The target was a Streptococcus positive transcriptional regulator of the MutR family: MLLNGFLASIECEEFTNAYYFKGVIKEHFYKENETYFRIVYLWAEGLLDSKQGRVKEGQKKMEDAVRIFEMLGCNKSAEYYRKTTDA

The starting design was a 92-residue minibinder: SVEEEIEKLKRARDKFLAYKESGQKKEAKEALDAIRGYFGPLIFDLLLELADMEEEIEELPEEEREEREKEFEKRRKEVIKLVSLLEEISNQ

This is the structural model for those sequences.
Amino acid sequence: MLLNGFLASIECEEFTNAYYFKGVIKEHFYKENETYFRIVYLWAEGLLDSKQGRVKEGQKKMEDAVRIFEMLGCNKSAEYYRKTTDA
Amino acid sequence: SVEEEIEKLKRARDKFLAYKESGQKKEAKEALDAIRGYFGPLIFDLLLELADMEEEIEELPEEEREEREKEFEKRRKEVIKLVSLLEEISNQ
């Protein structure tokens, strides 16, 4: 739910809301430390960076997330996020 | 080493399960929280290191990749063992 709100805010370019969700997620997900959510969060941070003009940093984060999905054998997730990682 | 971290996680798992099976719910929760707090960030950092290694290998001339790919696969298998074990514990 929180991660979906973060992604939706970024995709809609509602950056005030995106930063609100980012703050809440950092506190909540870091405490629970779920690997899958950390990977998607990394990818989402990359998307946010890219839309904020930090294209190189954003692309690195998004590519790292996709590589991690591949390493874990999460191939459907890797395919989904790679298709969405267009420059 | 990642092998040492795997052994640490196995011991932490055993302690957590002992508390859980004996009905010591507070101690079990504290053990699980400690496990997640240490190993969650550790695993994520190890996965990022692997992603960097993979990227570096792709930048090498093809004739120079074989040795580095062997190192990568060895480390990847170790890290995947750690990930799988943590996920197993978290699903208890």
């Amino acid at each position: 739910m929180l991660l979906n709100g973060f992604l939706a805010s970024i995709e809609c370019e509602e950056f005030t809301n995106a930063y609100y969700f980012k703050g809440v997620i950092k506190e909540h997900f870091y405490k629970e430390n779920e690997t899958y959510f950390r990977i998607v969060y990394l990818w989402a941070e990359g998307l946010l960076d890219s839309k904020q003009g930090r294209v190189k940093e954003g692309q690195k984060k998004m590519e790292d997330a996709v590589r991690i999905f591949e390493m874990l054998g999460c191939n459907k997730s890797a395919e989904y996020y790679r298709k969405t990682t267009d420059a | 080493s990642v092998e040492e971290e795997i052994e640490k996680l196995k011991r932490a798992r055993d302690k957590f399960l002992a508390y859980k099976e004996s009905g010591q719910k507070k101690e079990a929760k504290e053990a699980l929280d400690a496990i997640r707090g240490y190993f969650g960030p550790l695993i994520f950092d190890l996965l990022l290191e692997l992603a960097d290694m993979e990227e570096e290998i792709e930048e090498l001339p093809e004739e120079e990749r074989e040795e580095r790919e062997k190192e990568f696969e060895k480390r990847r298998k170790e890290v995947i063992k750690l990930v799988s074990l943590l996920e197993e514990i978290s699903n208890q």

The target's site was mostly helical, with hydrophobic Ile39, Leu42, Ile68, Met71 and Leu72 among charged Arg38, Lys60, Asp64 and Arg67, and a polar stretch from Lys31 to Thr35. The binder met it with its second and third helices. All structures and effects on binding were computed, not measured. Each candidate was made from, and compared with, the best design so far, called the reference.

Relative to the starting design, swapping valine 83 to asparagine and glutamate 87 to glutamine was predicted to improve binding. On helix 3, Val83 had rested against the target's Leu72, whereas Asn83 hydrogen-bonded to its Thr35. Position 87 had no stable contact in either form, suggesting that the new bond mattered, though neither swap was tested alone. Both were kept.

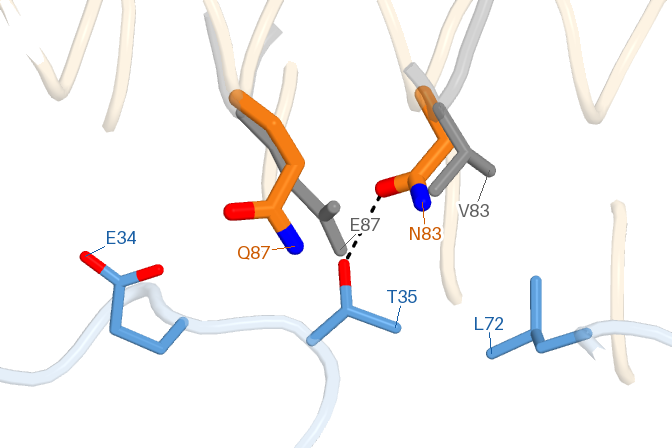
Valine 83 to asparagine and glutamate 87 to glutamine (old side chains gray, new orange), with target Glu34, Thr35 and Leu72 in blue. In every panel, a dashed line is a polar contact in that particular model; the text follows the consensus of the predictions, so the two can differ.

When phenylalanine 44 to tyrosine and leucine 48 to valine were introduced, the modelled complex was weaker. On helix 2, Phe44 had touched the target's Arg38, Ile39 and Leu42, but Tyr44 kept only Arg38. Leu48 had lain against target Asp64 and Ile68, while Val48 merely grazed Leu42 and Ile68. Reduced hydrophobic coverage was the likely cost, and the reference stood.

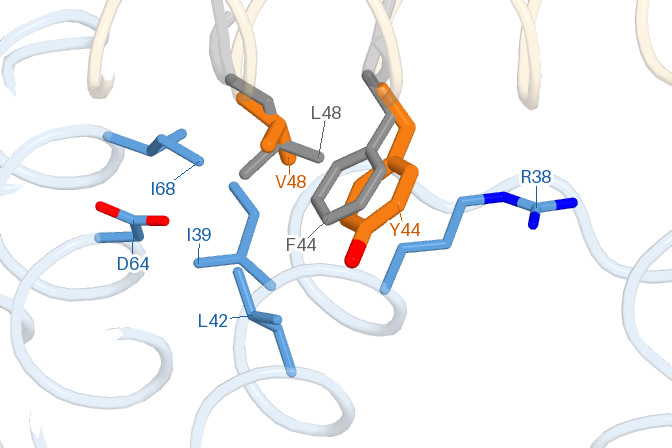
Phenylalanine 44 to tyrosine and leucine 48 to valine, with target Arg38, Leu42 and Ile68.

The prediction for leucine 48 to alanine with arginine 76 to glutamate was much weaker binding. The candidate could not be placed reliably on the target. Alanine presumably could not replace leucine against target Asp64 and Ile68, and helix 3 gave up an arginine that had leaned on target Met71.

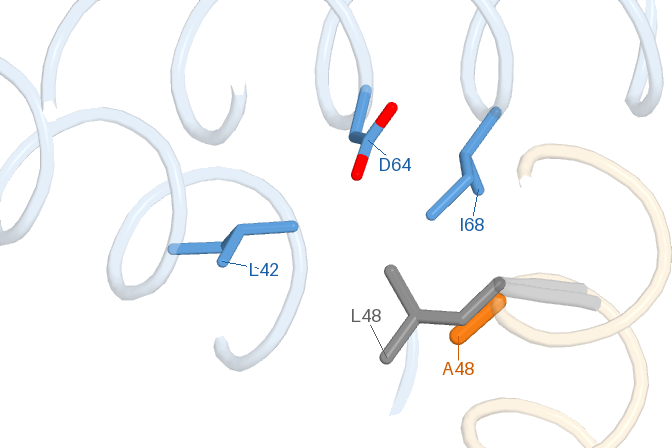
Leucine 48 to alanine, with target Leu42, Asp64 and Ile68.

Leucine 47 to methionine and glutamate 58 to arginine made for a much looser predicted binder. Met47 kept leucine's contacts with target Ile68 and Leu72 and added Met71, but Arg58 replaced a salt bridge to target Arg67 with a probably repulsive pairing of positive charges. The binder's Ala51 also lost Arg67, and its Asn83 lost the bond to Thr35.

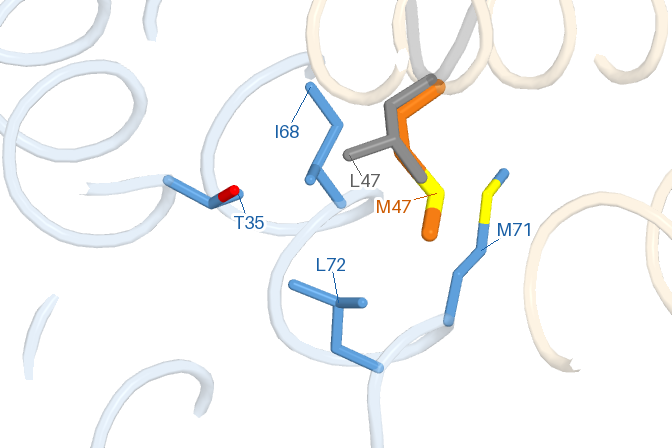
Leucine 47 to methionine, with target Ile68, Met71 and Leu72.

The binder was modified through arginine 36 to threonine, proline 41 to aspartate, aspartate 52 to isoleucine and glutamate 55 to glutamine, and its computed affinity fell. Previously marginal positions 36 and 41 gained hydrogen bonds to target Asn33 and a salt bridge to target Arg38, respectively. Positions 52 and 55 shed like-charge pairings but surrendered their salt bridges to target Lys60, to which Gln55 only hydrogen-bonded. That loss may have outweighed the gains.

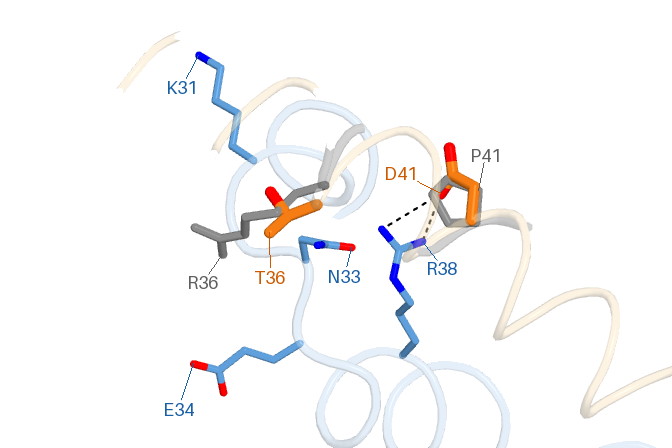
Arginine 36 to threonine and proline 41 to aspartate, with target Asn33 and Arg38.

Introducing glycine 37 to asparagine and glycine 40 to glutamine left predicted affinity about the same. Where the glycines had offered almost nothing, Asn37 brushed target Tyr30 and Asn33, and Gln40 hydrogen-bonded to target Thr35 and the Asn33 backbone. Such bonds may only repay the cost of displacing water. Neither swap was kept.

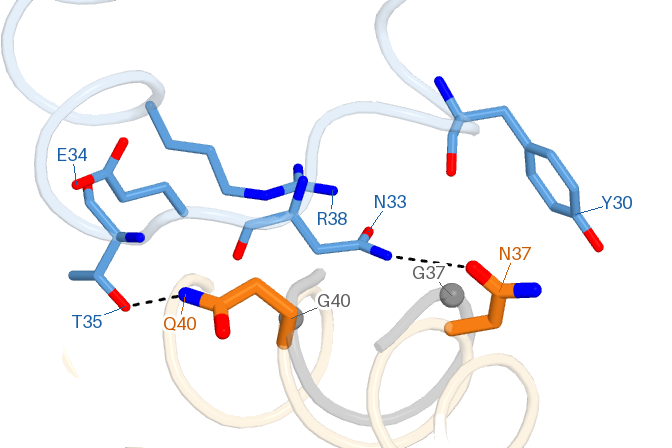
Glycine 37 to asparagine and glycine 40 to glutamine, with target Tyr30, Asn33 and Thr35.

Relative to the reference, a candidate with alanine 51 to valine and glutamate 54 to glutamine was expected to bind better. Ala51 had touched target Asp64 and Arg67; Val51 reached Arg67, Ile68 and Met71, plausibly filling hydrophobic space. Gln54 exchanged a salt bridge to Arg67 for a hydrogen bond and also met Met71. The binder's Arg76 gained a bond to the Met71 backbone, although its Asp52 lost the Lys60 bridge. Both swaps were carried forward.

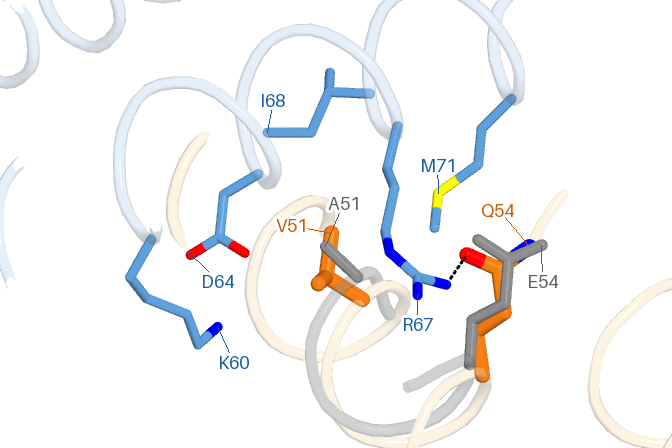
Alanine 51 to valine and glutamate 54 to glutamine, with target Arg67, Ile68 and Met71.

When isoleucine 43 to lysine and valine 51 to phenylalanine were introduced, the predicted complex was far weaker. No dependable arrangement emerged. Ile43 had only skimmed target Thr35, so the likelier problem was a ring too large for valine's place against target Arg67, Ile68 and Met71, though the added charge could have contributed.

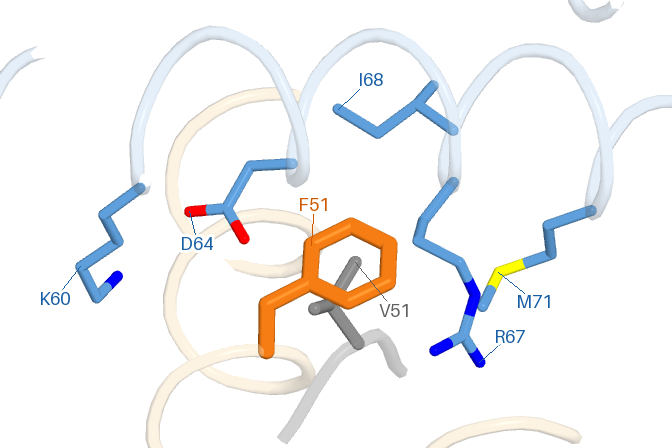
Valine 51 to phenylalanine, with target Arg67, Ile68 and Met71.

Phenylalanine 44 to serine with valine 51 to isoleucine was expected to weaken binding. Ile51 retained valine's partners and added target Asp64, but the binder's Leu48 lost Ile68. Small, polar Ser44 abandoned target Ile39 and Leu42 and scarcely reached Arg38, probably leaving that patch poorly covered.

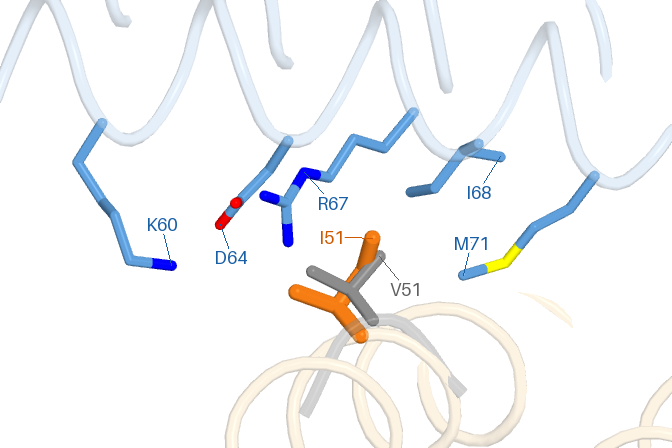
Valine 51 to isoleucine, with target Asp64, Arg67, Ile68 and Met71.

Leucine 47 to methionine and valine 51 to glutamine made the modelled binder far looser. Its placement was too uncertain to read contacts from. Glutamine may have been too long and polar for valine's seat on target Ile68 and Met71, and methionine may have fitted target Ile68 and Leu72 less well than leucine.

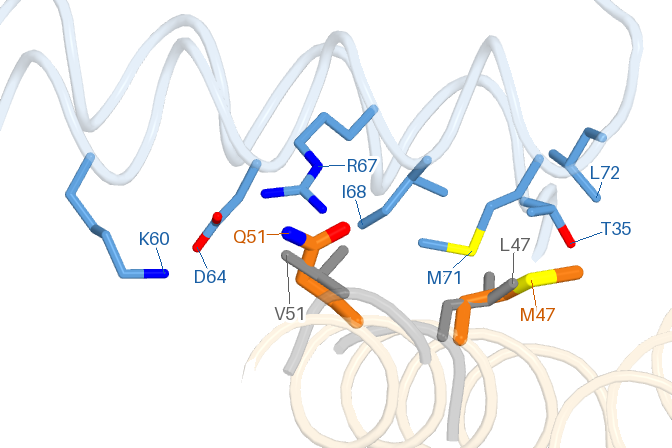
Leucine 47 to methionine and valine 51 to glutamine, with target Ile68, Met71 and Leu72.

The binder was altered through glutamate 21 to serine, arginine 36 to phenylalanine, phenylalanine 44 to methionine and isoleucine 80 to valine, and its predicted affinity rose. Phe36 lay against target Asn33, replacing arginine's bond to the Lys31 backbone. Met44 held target Arg38 and Ile39 but not Leu42, Val80 eased away from target Leu72, and position 21, on helix 1, stayed out of contact. Flexible methionine may have let helix 2 settle, since Leu48 and Gln54 gained packing against target Asp64 and Arg67, respectively. No single swap could be credited, and all four entered the reference.

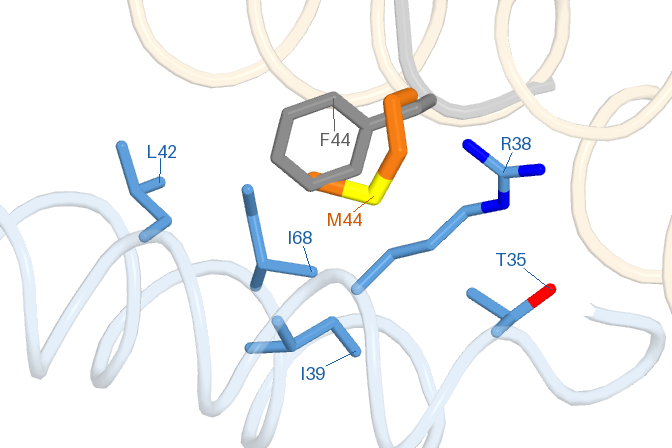
Phenylalanine 44 to methionine, with target Arg38, Ile39 and Leu42.

Introducing glycine 37 to leucine and phenylalanine 72 to glutamate left computed affinity essentially unchanged. Leu37 firmed up a glancing contact with target Tyr30, while Glu72 gave up the ring's contact with target Met71 and the binder's Arg76 lost its backbone bond there. Gains and losses perhaps cancelled, and the reference stayed.

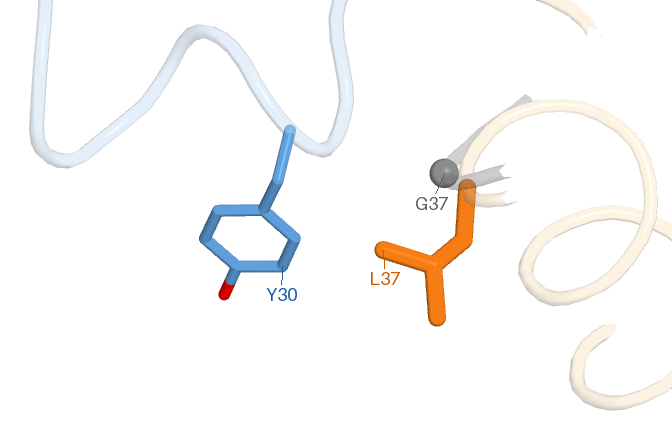
Glycine 37 to leucine, with target Tyr30.

Against the reference, a candidate with lysine 29 to arginine, methionine 44 to proline, glutamate 58 to threonine and serine 90 to asparagine was predicted to bind worse. Pro44 still touched target Arg38 and Ile39, but may have distorted helix 2, where Val51 lost target Ile68. Thr58 forfeited the bridge to target Arg67. Arg29's separation from the like-charged target Lys31, and Asn90's new bonds to target Asn33 and Glu34, apparently did not compensate.

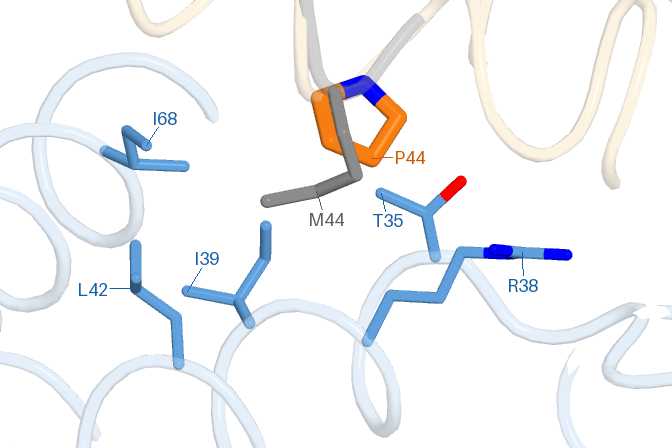
Methionine 44 to proline, with target Arg38 and Ile39.

With isoleucine 43 to leucine and arginine 76 to aspartate, the modelled complex was much weaker. Leu43 sat more firmly against target Thr35, but Asp76 hardly reached target Met71. Arginine had both covered that residue and bonded to its backbone, and a short acid's inability to do either probably explained the drop.

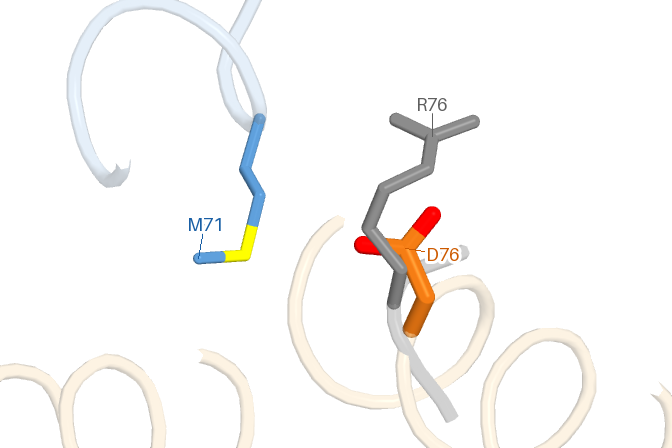
Arginine 76 to aspartate, with target Met71.

The prediction for aspartate 33 to asparagine, glutamate 55 to histidine, phenylalanine 72 to glycine and glutamine 87 to phenylalanine was weaker binding. Binder positions 33 and 72 lost target Lys31 and Met71, respectively, and His55 touched target Arg67 instead of bridging to Lys60. Gln87 had by then formed hydrogen bonds to target Thr35 and the Asn33 backbone, which phenylalanine could not supply. The cost may have been shared.

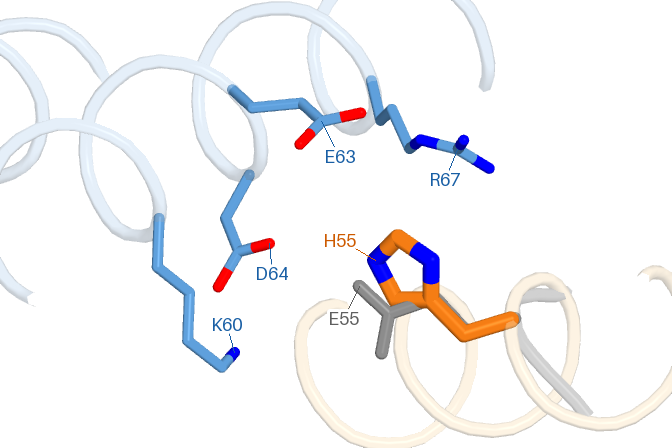
Glutamate 55 to histidine, with target Lys60, Asp64 and Arg67.

Phenylalanine 36 to valine and proline 61 to glycine made the predicted binding neither tighter nor looser. Val36 kept the contact with target Asn33 and added Lys31, suggesting that a ring was unnecessary. Position 61, in a binder loop, stayed clear of the target. Neither swap was adopted.

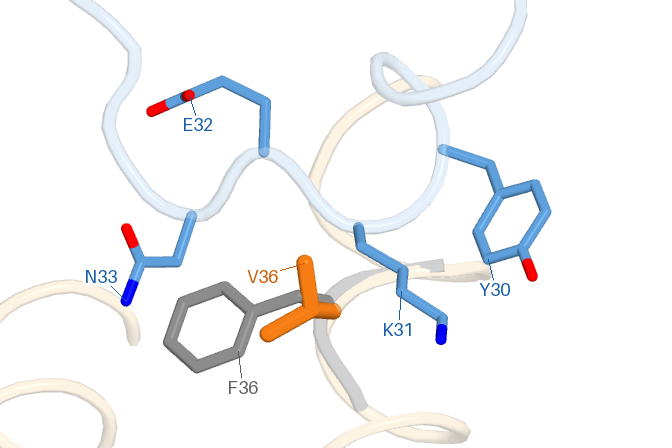
Phenylalanine 36 to valine, with target Lys31 and Asn33.

Introducing proline 41 to isoleucine, leucine 48 to glutamine, leucine 50 to histidine and arginine 76 to tryptophan sharply decreased predicted affinity. No trustworthy binding mode remained. In the reference, Pro41 had met target Arg38, Leu48 had covered Asp64 and Ile68, and Leu50 and Arg76 had held Met71. Polar replacements for the leucines and the loss of arginine were plausible causes.

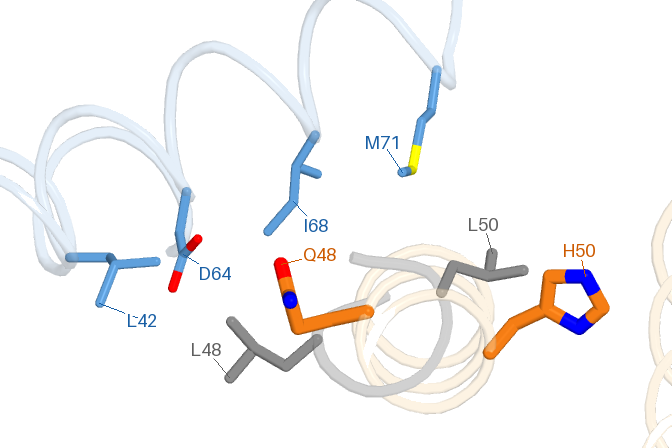
Leucine 48 to glutamine and leucine 50 to histidine, with target Asp64, Ile68 and Met71.

The best design carried Ser21, Phe36, Met44, Val51, Gln54, Val80, Asn83 and Gln87, had a confidently modelled interface, and was predicted to bind far better than the start: SVEEEIEKLKRARDKFLAYKSSGQKKEAKEALDAIFGYFGPLIMDLLLELVDMQEEIEELPEEEREEREKEFEKRRKEVVKLNSLLQEISNQ

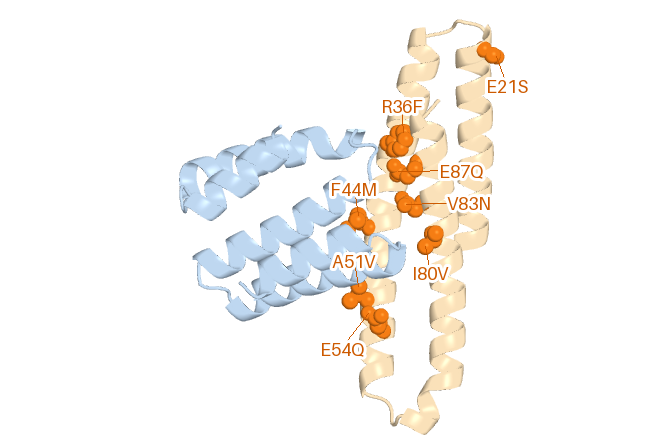
The final complex, with the target pale blue, the binder pale orange and the changed side chains as orange spheres.

The predictions favored a hydrophobic face on binder helix 2: methionine or phenylalanine at 44 against target Arg38 and Ile39, and leucines at 47, 48 and 50 with a compact valine at 51 over target Ile68, Met71 and Leu72. Beside it, they favored Gln54 and Glu58 facing target Arg67, and Glu55 facing target Lys60. On helix 3, they favored Arg76 at target Met71, and amides at 83 and 87 bonding to target Thr35.

Candidates fared worse with polar residues or proline at 44, methionine at 47, shorter or polar residues at 48, larger ones at 51, or any tested replacement of Glu55, Glu58 or Arg76. Extra contacts from positions 37 and 40 brought no net predicted gain. Because every swap came with others, these preferences remained inferences from combinations.